A phenylalanine on a short helix, flanked by a tryptophan and a valine, marked this site on the target, an FeS cluster biogenesis domain-containing protein from Listeriaceae. The binder was a nanobody. Every structure and every effect on binding described here was computed by a predictive model, and none was measured.

Target sequence: MNLTFTPAAIRRIELLRGYLPGRLHLDYSTEGCVCENSGIFRLRLVTEPTSEDIEFTSNLGPILIKKWTAVFLEEALTIDFNPKTTALILKSTGQYYNQNLLFADTAGNFIYPNIT

Starting nanobody: DVQLVESGGGLVQAGGSLRLSCAASGFTFSRRQMYWGRQAPGKGREWVSGISSSGSLIYYASSVKGRFTISRDNAKNTLYLQMNNLKPEDTALYYCATPGYYDPDSNEIYFYWGQGTQVTVSS

The predicted pose of the binder on its target:
Amino acid sequence: MNLTFTPAAIRRIELLRGYLPGRLHLDYSTEGCVCENSGIFRLRLVTEPTSEDIEFTSNLGPILIKKWTAVFLEEALTIDFNPKTTALILKSTGQYYNQNLLFADTAGNFIYPNIT
Amino acid sequence: DVQLVESGGGLVQAGGSLRLSCAASGFTFSRRQMYWGRQAPGKGREWVSGISSSGSLIYYASSVKGRFTISRDNAKNTLYLQMNNLKPEDTALYYCATPGYYDPDSNEIYFYWGQGTQVTVSS
């Protein structure tokens, strides 16, 4: 199971993150939904893995994910950057998973660029 | 239309076994990951187990690991949960689920859920 960040995605992530500490976690969240039938992917920084986290391989080193979410994902995923929309994208060859992949810090606050 | 129909629930004594089935239709079952979830009275839904489309990757919640076995028969479009050494805490409505399609309007991935089958474990 592999996650590949494109060069443009890496540059975007580094811009957003700056010097913020933590490990990258690929998160699927259903929080805030009245029905639990759907959810949204996001990247987030976490301070420490939990017992429910596992690691999977990427070209940015090990990425954390909840074990149950790992069964959900295809074997090969890509995080890309769309410069027209300025959005990170999570996809496989067969489908999109998220076309505006947000990035959150360890406190759960979304990180946005200072310059738009 | 995606349909998921669970069966095999019932009343069983603690230490007993049940085998749940989930009949799937309306999608290419062999290409989709499948899950079992459950909801006890007065509690939120929790994931119990999951299995990849090929069956090569399997997840179990820590509370059921070693007691429950998930499996699938792609030729029959059927998902199974073998539940052994059942405990009263396993009492819940058991659902099968599959990830749905990506919705570009909401930017979400939806799960389709079945109606559930009741499992009741008496002491």

Numbering ran sequentially along each chain, without an antibody scheme. In the starting model, the nanobody's CDR1 and CDR2 loops lay against the target helix bearing Trp68, Val71 and Phe72. CDR3 also reached Phe72, and spread over target residues Asn37 to Phe41 and the loop from Tyr96 to Gln99. All mutations were in the nanobody. Each candidate was built on and compared with the current lead, initially the starting design.

Mutating asparagine 107 to glutamine, in CDR3, was predicted to be very harmful. The asparagine had hydrogen-bonded to target Asn98 and the backbone of Gln99, whereas the mutant could not be placed reliably on the target. One extra methylene may have pushed the amide out of register with those partners.

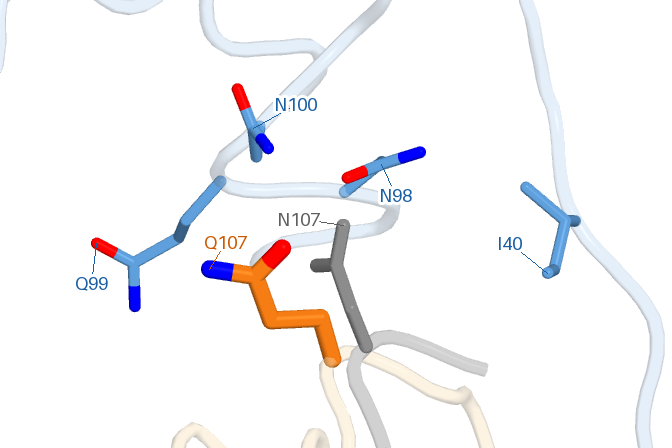
Asparagine 107 to glutamine near target Asn98 and Gln99, with the old side chain gray, the new one orange and target residues blue. Only one of the repeated predictions is pictured each time, with dashes for its possible hydrogen bonds; only those that persist from model to model count as bonds in the text.

With proline 104 to tyrosine and isoleucine 109 to threonine, both in CDR3, predicted affinity fell. Position 104 only grazed target Gln99 either way. Thr109 kept the backbone hydrogen bonds to target Tyr28 and Gly39 and added a bond to the Tyr97 backbone, but lost isoleucine's packing against Phe41 and Tyr97. A small polar residue probably suited those aromatics less well, though neither mutation was tested alone.

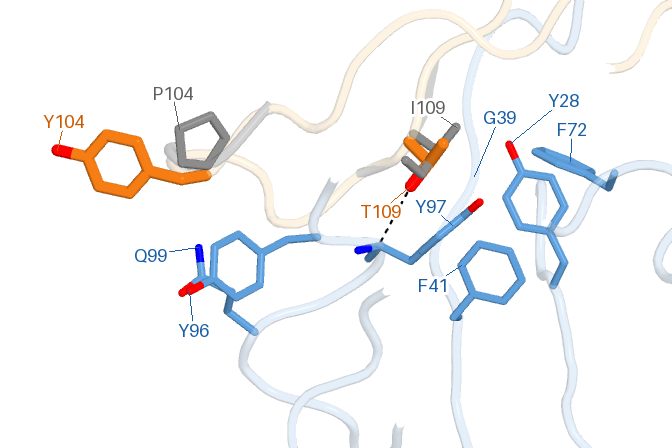
Proline 104 to tyrosine and isoleucine 109 to threonine, with target Phe41, Phe72, Tyr97 and Gln99.

Another CDR3 pair, tyrosine 102 to leucine and asparagine 107 to serine, was predicted to be strongly deleterious. Tyr102 had lain along target Tyr96 through Gln99, the loop that Asn107 also engaged. No dependable complex emerged, perhaps because both holds on that loop shrank at once.

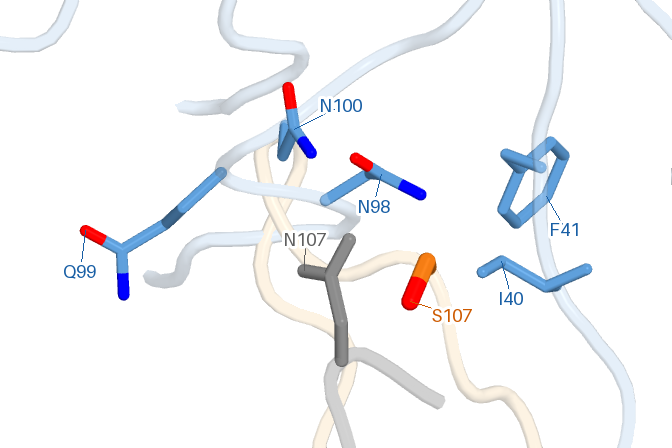
Asparagine 107 to serine, overlaid on the earlier design's pose, with target Asn98 and Gln99.

In CDR2, leucine 57 to tryptophan was expected to reduce affinity sharply. Leucine had rested against target Val71, and the replacement left the binding mode uncertain. The indole may have been too bulky beside the helix.

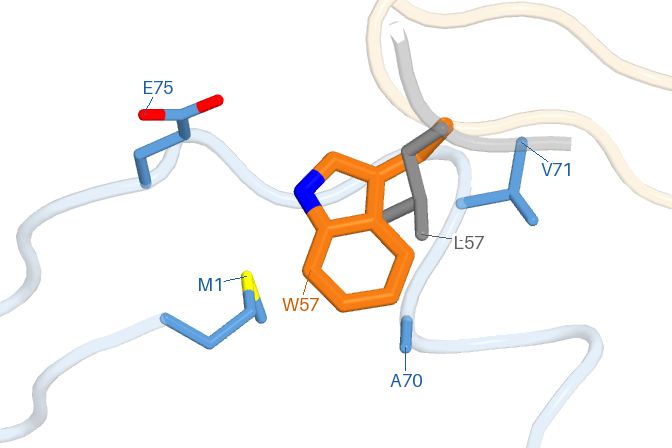
Leucine 57 to tryptophan beside target Ala70, Val71 and Glu75.

Predicted affinity fell steeply when CDR3 carried phenylalanine 111 to glutamate. The ring had packed against target Tyr28 and Phe72 while its backbone paired with that of Asn37. The mutant had no reliable placement, plausibly reflecting the cost of putting a carboxylate against an aromatic surface.

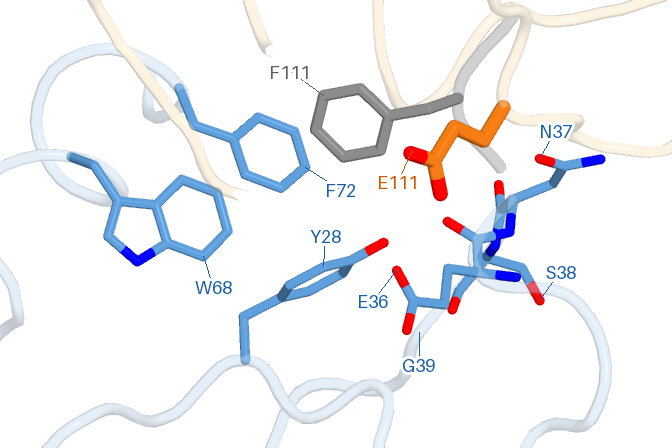
Phenylalanine 111 to glutamate, overlaid on the earlier design's pose, with target Tyr28, Asn37 and Phe72.

Tyrosine 35 to valine, in CDR1, was predicted to be neutral and was not kept. Tyrosine had touched target Trp68, Val71 and Phe72 and hydrogen-bonded to the Trp68 and Phe72 backbones, while valine only packed against Phe72. Nanobody Leu57 also lost target Val71, but new contacts from nanobody Gln33 to target Leu73 and from nanobody Trp47 to Phe72 may have compensated.

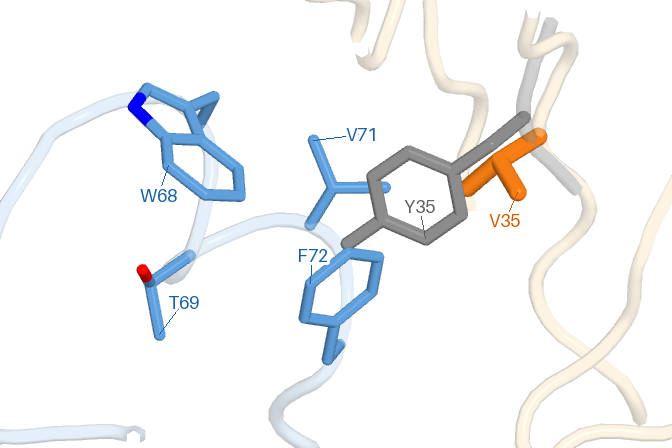
Tyrosine 35 to valine beside target Trp68, Val71 and Phe72.

A candidate combining glycine 50 to methionine in CDR2 with tyrosine 110 to threonine in CDR3 was predicted to be very harmful. Gly50 had just brushed target Val71, and Tyr110 had leaned on target Ser38. Methionine might have crowded the helix, but the modelled complex was too uncertain to show this, and either mutation could have contributed.

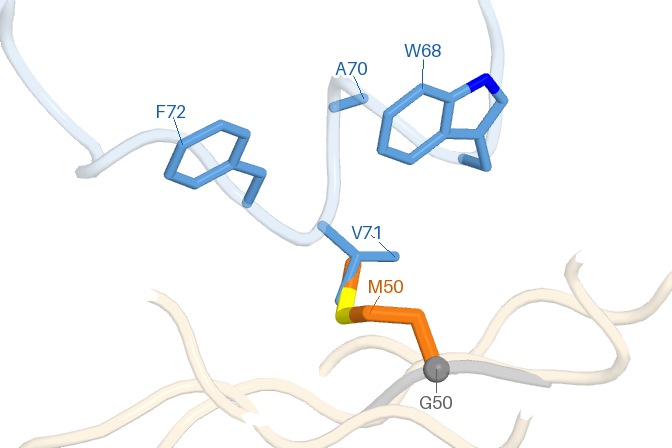
Glycine 50 to methionine, overlaid on the earlier design's pose, with target Trp68 and Val71.

Leucine 57 to alanine, together with glutamate 108 to phenylalanine in CDR3, was expected to reduce affinity greatly. These mutations removed the side chain covering target Val71 and the one hydrogen-bonding to target Ser38. With no trustworthy arrangement predicted, their effects could not be separated.

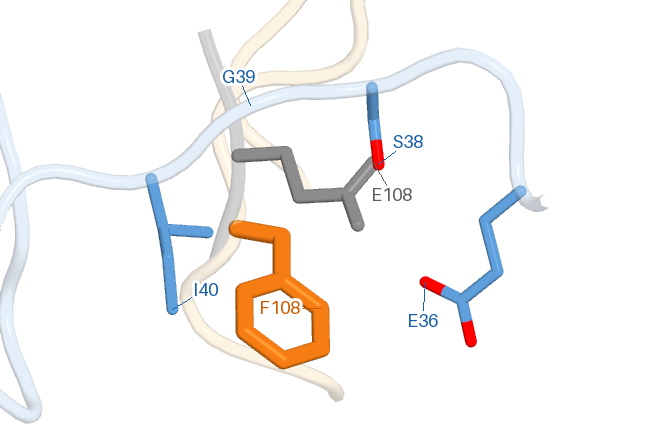
Glutamate 108 to phenylalanine near target Ser38, Gly39 and Ile40.

Changing isoleucine 109 to leucine was predicted to be harmless, and the starting design remained the current lead. Leucine preserved the backbone hydrogen bonds and the packing against target Phe41, Phe72 and Tyr97, and also packed against Tyr28. This aromatic patch apparently accepted either aliphatic shape.

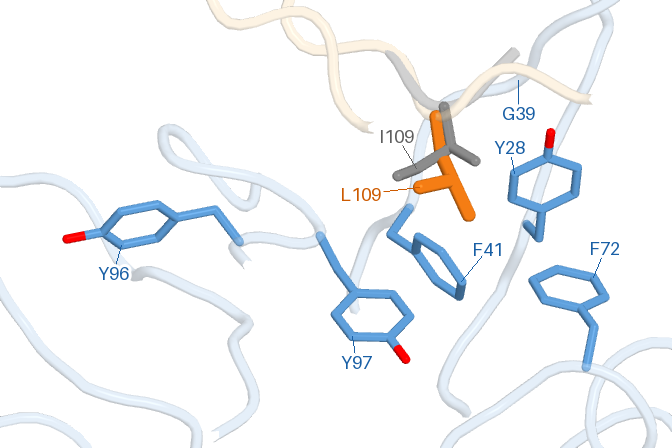
Isoleucine 109 to leucine among target Tyr28, Phe41, Phe72 and Tyr97.

With glutamate 108 to arginine and tyrosine 110 to histidine, predicted affinity rose, and this candidate became the current lead. Arginine kept the contacts with target Ser38 and Gly39 and added hydrogen bonds to the backbones of Glu31 and Ser38. Histidine sat against Ser38 as tyrosine had. A long donor reaching backbone carbonyls was a plausible explanation, although the gain belonged to the pair.

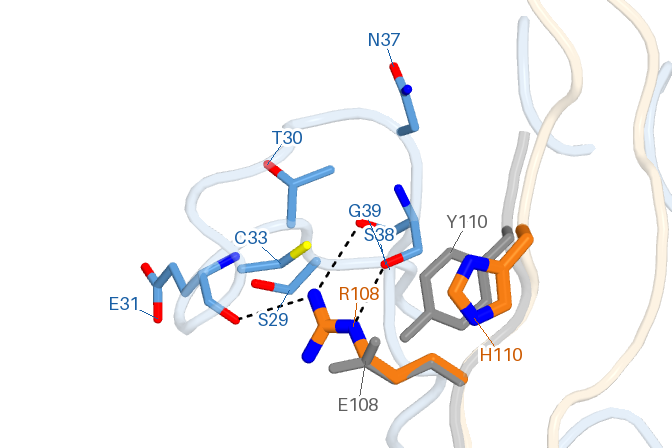
Glutamate 108 to arginine and tyrosine 110 to histidine, with target Glu31, Ser38 and Gly39.

Histidine 110 to asparagine was predicted to be beneficial and was carried forward. Asparagine still lay against target Ser38 and now hydrogen-bonded to it, while nanobody Asn107 gained contact with target Ile40. The compact amide seemed a better partner for the serine than a ring.

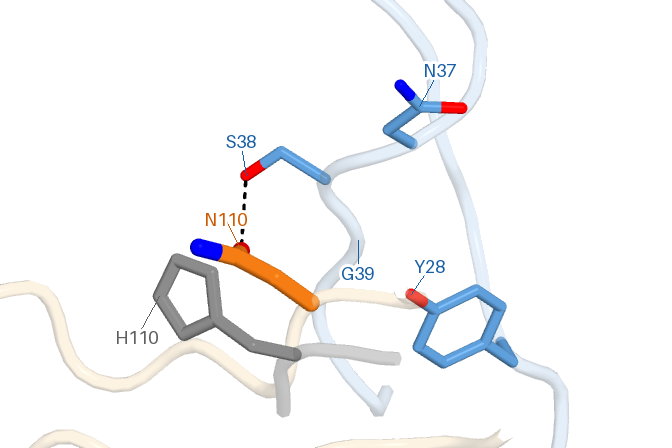
Histidine 110 to asparagine beside target Asn37 and Ser38.

In CDR1, glutamine 33 to alanine was expected to enhance affinity greatly, and it joined the current lead. Alanine gave up a hydrogen bond to the backbone of target Phe72 but kept the packing against Val71 and Phe72. Elsewhere, the backbone of nanobody Tyr102 gained a bond to target Gln95. A methyl group may have fitted this hydrophobic face more comfortably than a long polar chain, though the contacts hardly explained the size of the gain.

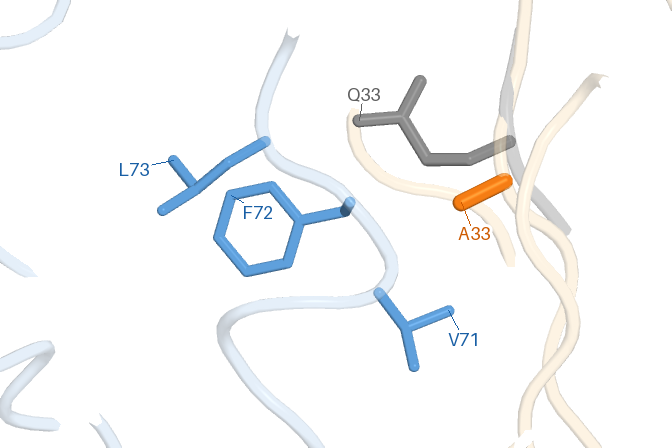
Glutamine 33 to alanine beside target Val71, Phe72 and Leu73.

Pairing isoleucine 58 to serine in CDR2 with asparagine 107 to arginine was predicted to be harmful. Position 58 went from no consistent contact to a faint one with target Val71. Arg107 merely skimmed target Ile40, Asn98 and Asn100, without asparagine's hydrogen bonds, and nanobody Tyr102 lost its bond to target Gln95. A looser hold on that loop was the likely cause, though not an isolated one.

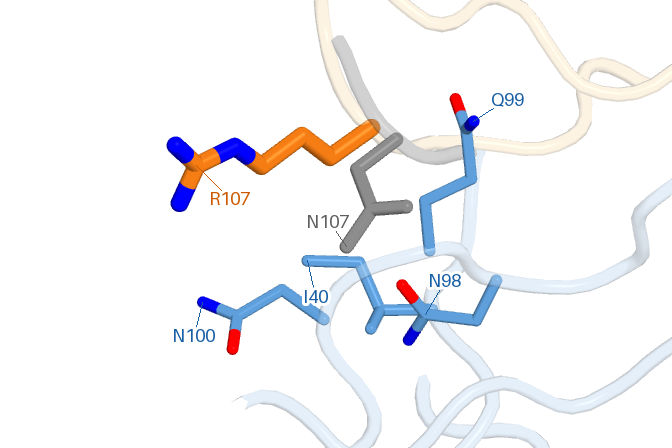
Asparagine 107 to arginine near target Ile40, Asn98 and Asn100.

Aspartate 105 to serine, in CDR3, left predicted affinity about level and was not adopted. Neither side chain made lasting contact with the target.

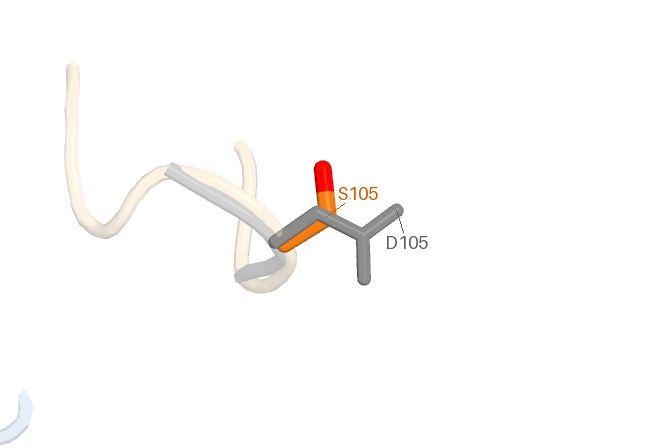
Aspartate 105 to serine, with no target residue near enough to be drawn.

Glycine 50 to leucine was predicted to be strongly deleterious. Where glycine had scarcely reached target Val71, leucine pressed against Trp68. Nanobody Tyr35 lost its packing there and its hydrogen bonds to the helix backbone. Since valine at 35 had shed the same interactions harmlessly, the damage more likely came from added bulk disturbing the fit of the helix.

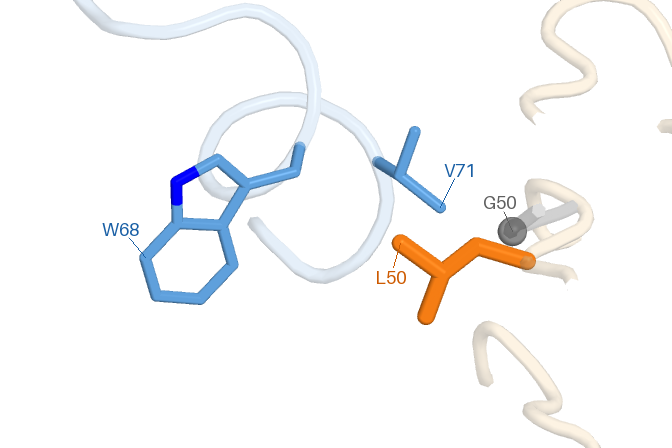
Glycine 50 to leucine beside target Trp68 and Val71.

For alanine 33 to tryptophan with asparagine 110 to glutamine, predicted affinity fell sharply. Gln110 kept the interactions with target Ser38, but Trp33 touched Val71 without Phe72, and the nanobody shifted. Its Tyr35 lost contact with target Phe72 and its bonds to the helix backbone. New hydrogen bonds to target Gln95 and Gln99 evidently did not compensate. Crowding by the indole was the likelier cause, although it was not tested alone.

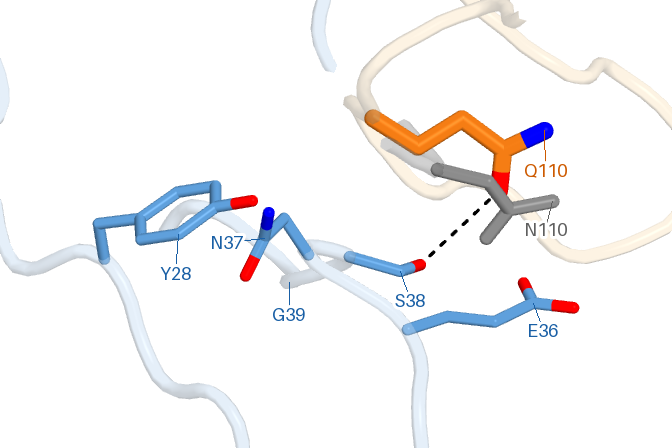
Asparagine 110 to glutamine near target Asn37, Ser38 and Gly39.

In CDR2, serine 52 to glycine was predicted to be neutral, so the current lead stood. Both residues only grazed target Val71, suggesting that the hydroxyl contributed little.

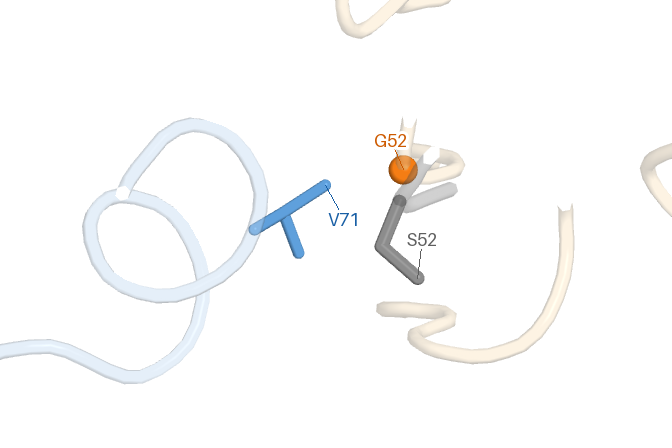
Serine 52 to glycine beside target Val71.

The best-ranked design overall carried glutamine 33 to alanine, glutamate 108 to arginine and tyrosine 110 to asparagine. Its interface was modelled with confidence, and its predicted affinity was far above that of the start.

Final nanobody: DVQLVESGGGLVQAGGSLRLSCAASGFTFSRRAMYWGRQAPGKGREWVSGISSSGSLIYYASSVKGRFTISRDNAKNTLYLQMNNLKPEDTALYYCATPGYYDPDSNRINFYWGQGTQVTVSS

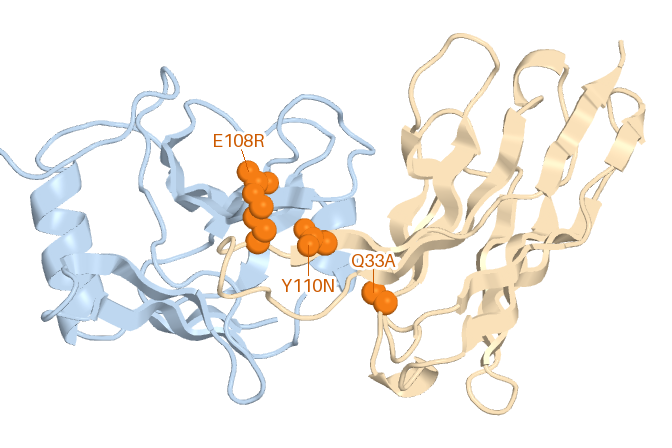
The whole final complex, with the target pale blue, the nanobody pale orange and the side chains that differ from the start as orange spheres.

Against the target helix, the predictions favored a close, largely hydrophobic fit: small nanobody residues at 33 and 50, leucine at 57, and Trp47, Tyr59 and Pro99 packed around Trp68 and Phe72. Position 35 accepted tyrosine or valine. For the aromatic patch of target Tyr28, Phe41, Phe72 and Tyr97, they favored phenylalanine at 111 and isoleucine or leucine at 109, with backbones paired to target Asn37 and Gly39 respectively.

The polar parts of the site were best served by hydrogen-bonding side chains of suitable reach: nanobody Arg108 and Asn110 around target Ser38, and nanobody Asn107, alongside the ring of Tyr102, on the target loop around Asn98. Positions 52 and 105 tolerated the smaller residues tried. The predictions argued against added bulk at 50, 57 and probably 33, a negative charge at 111, replacing the asparagine at 107 and, less certainly, a polar residue at 109.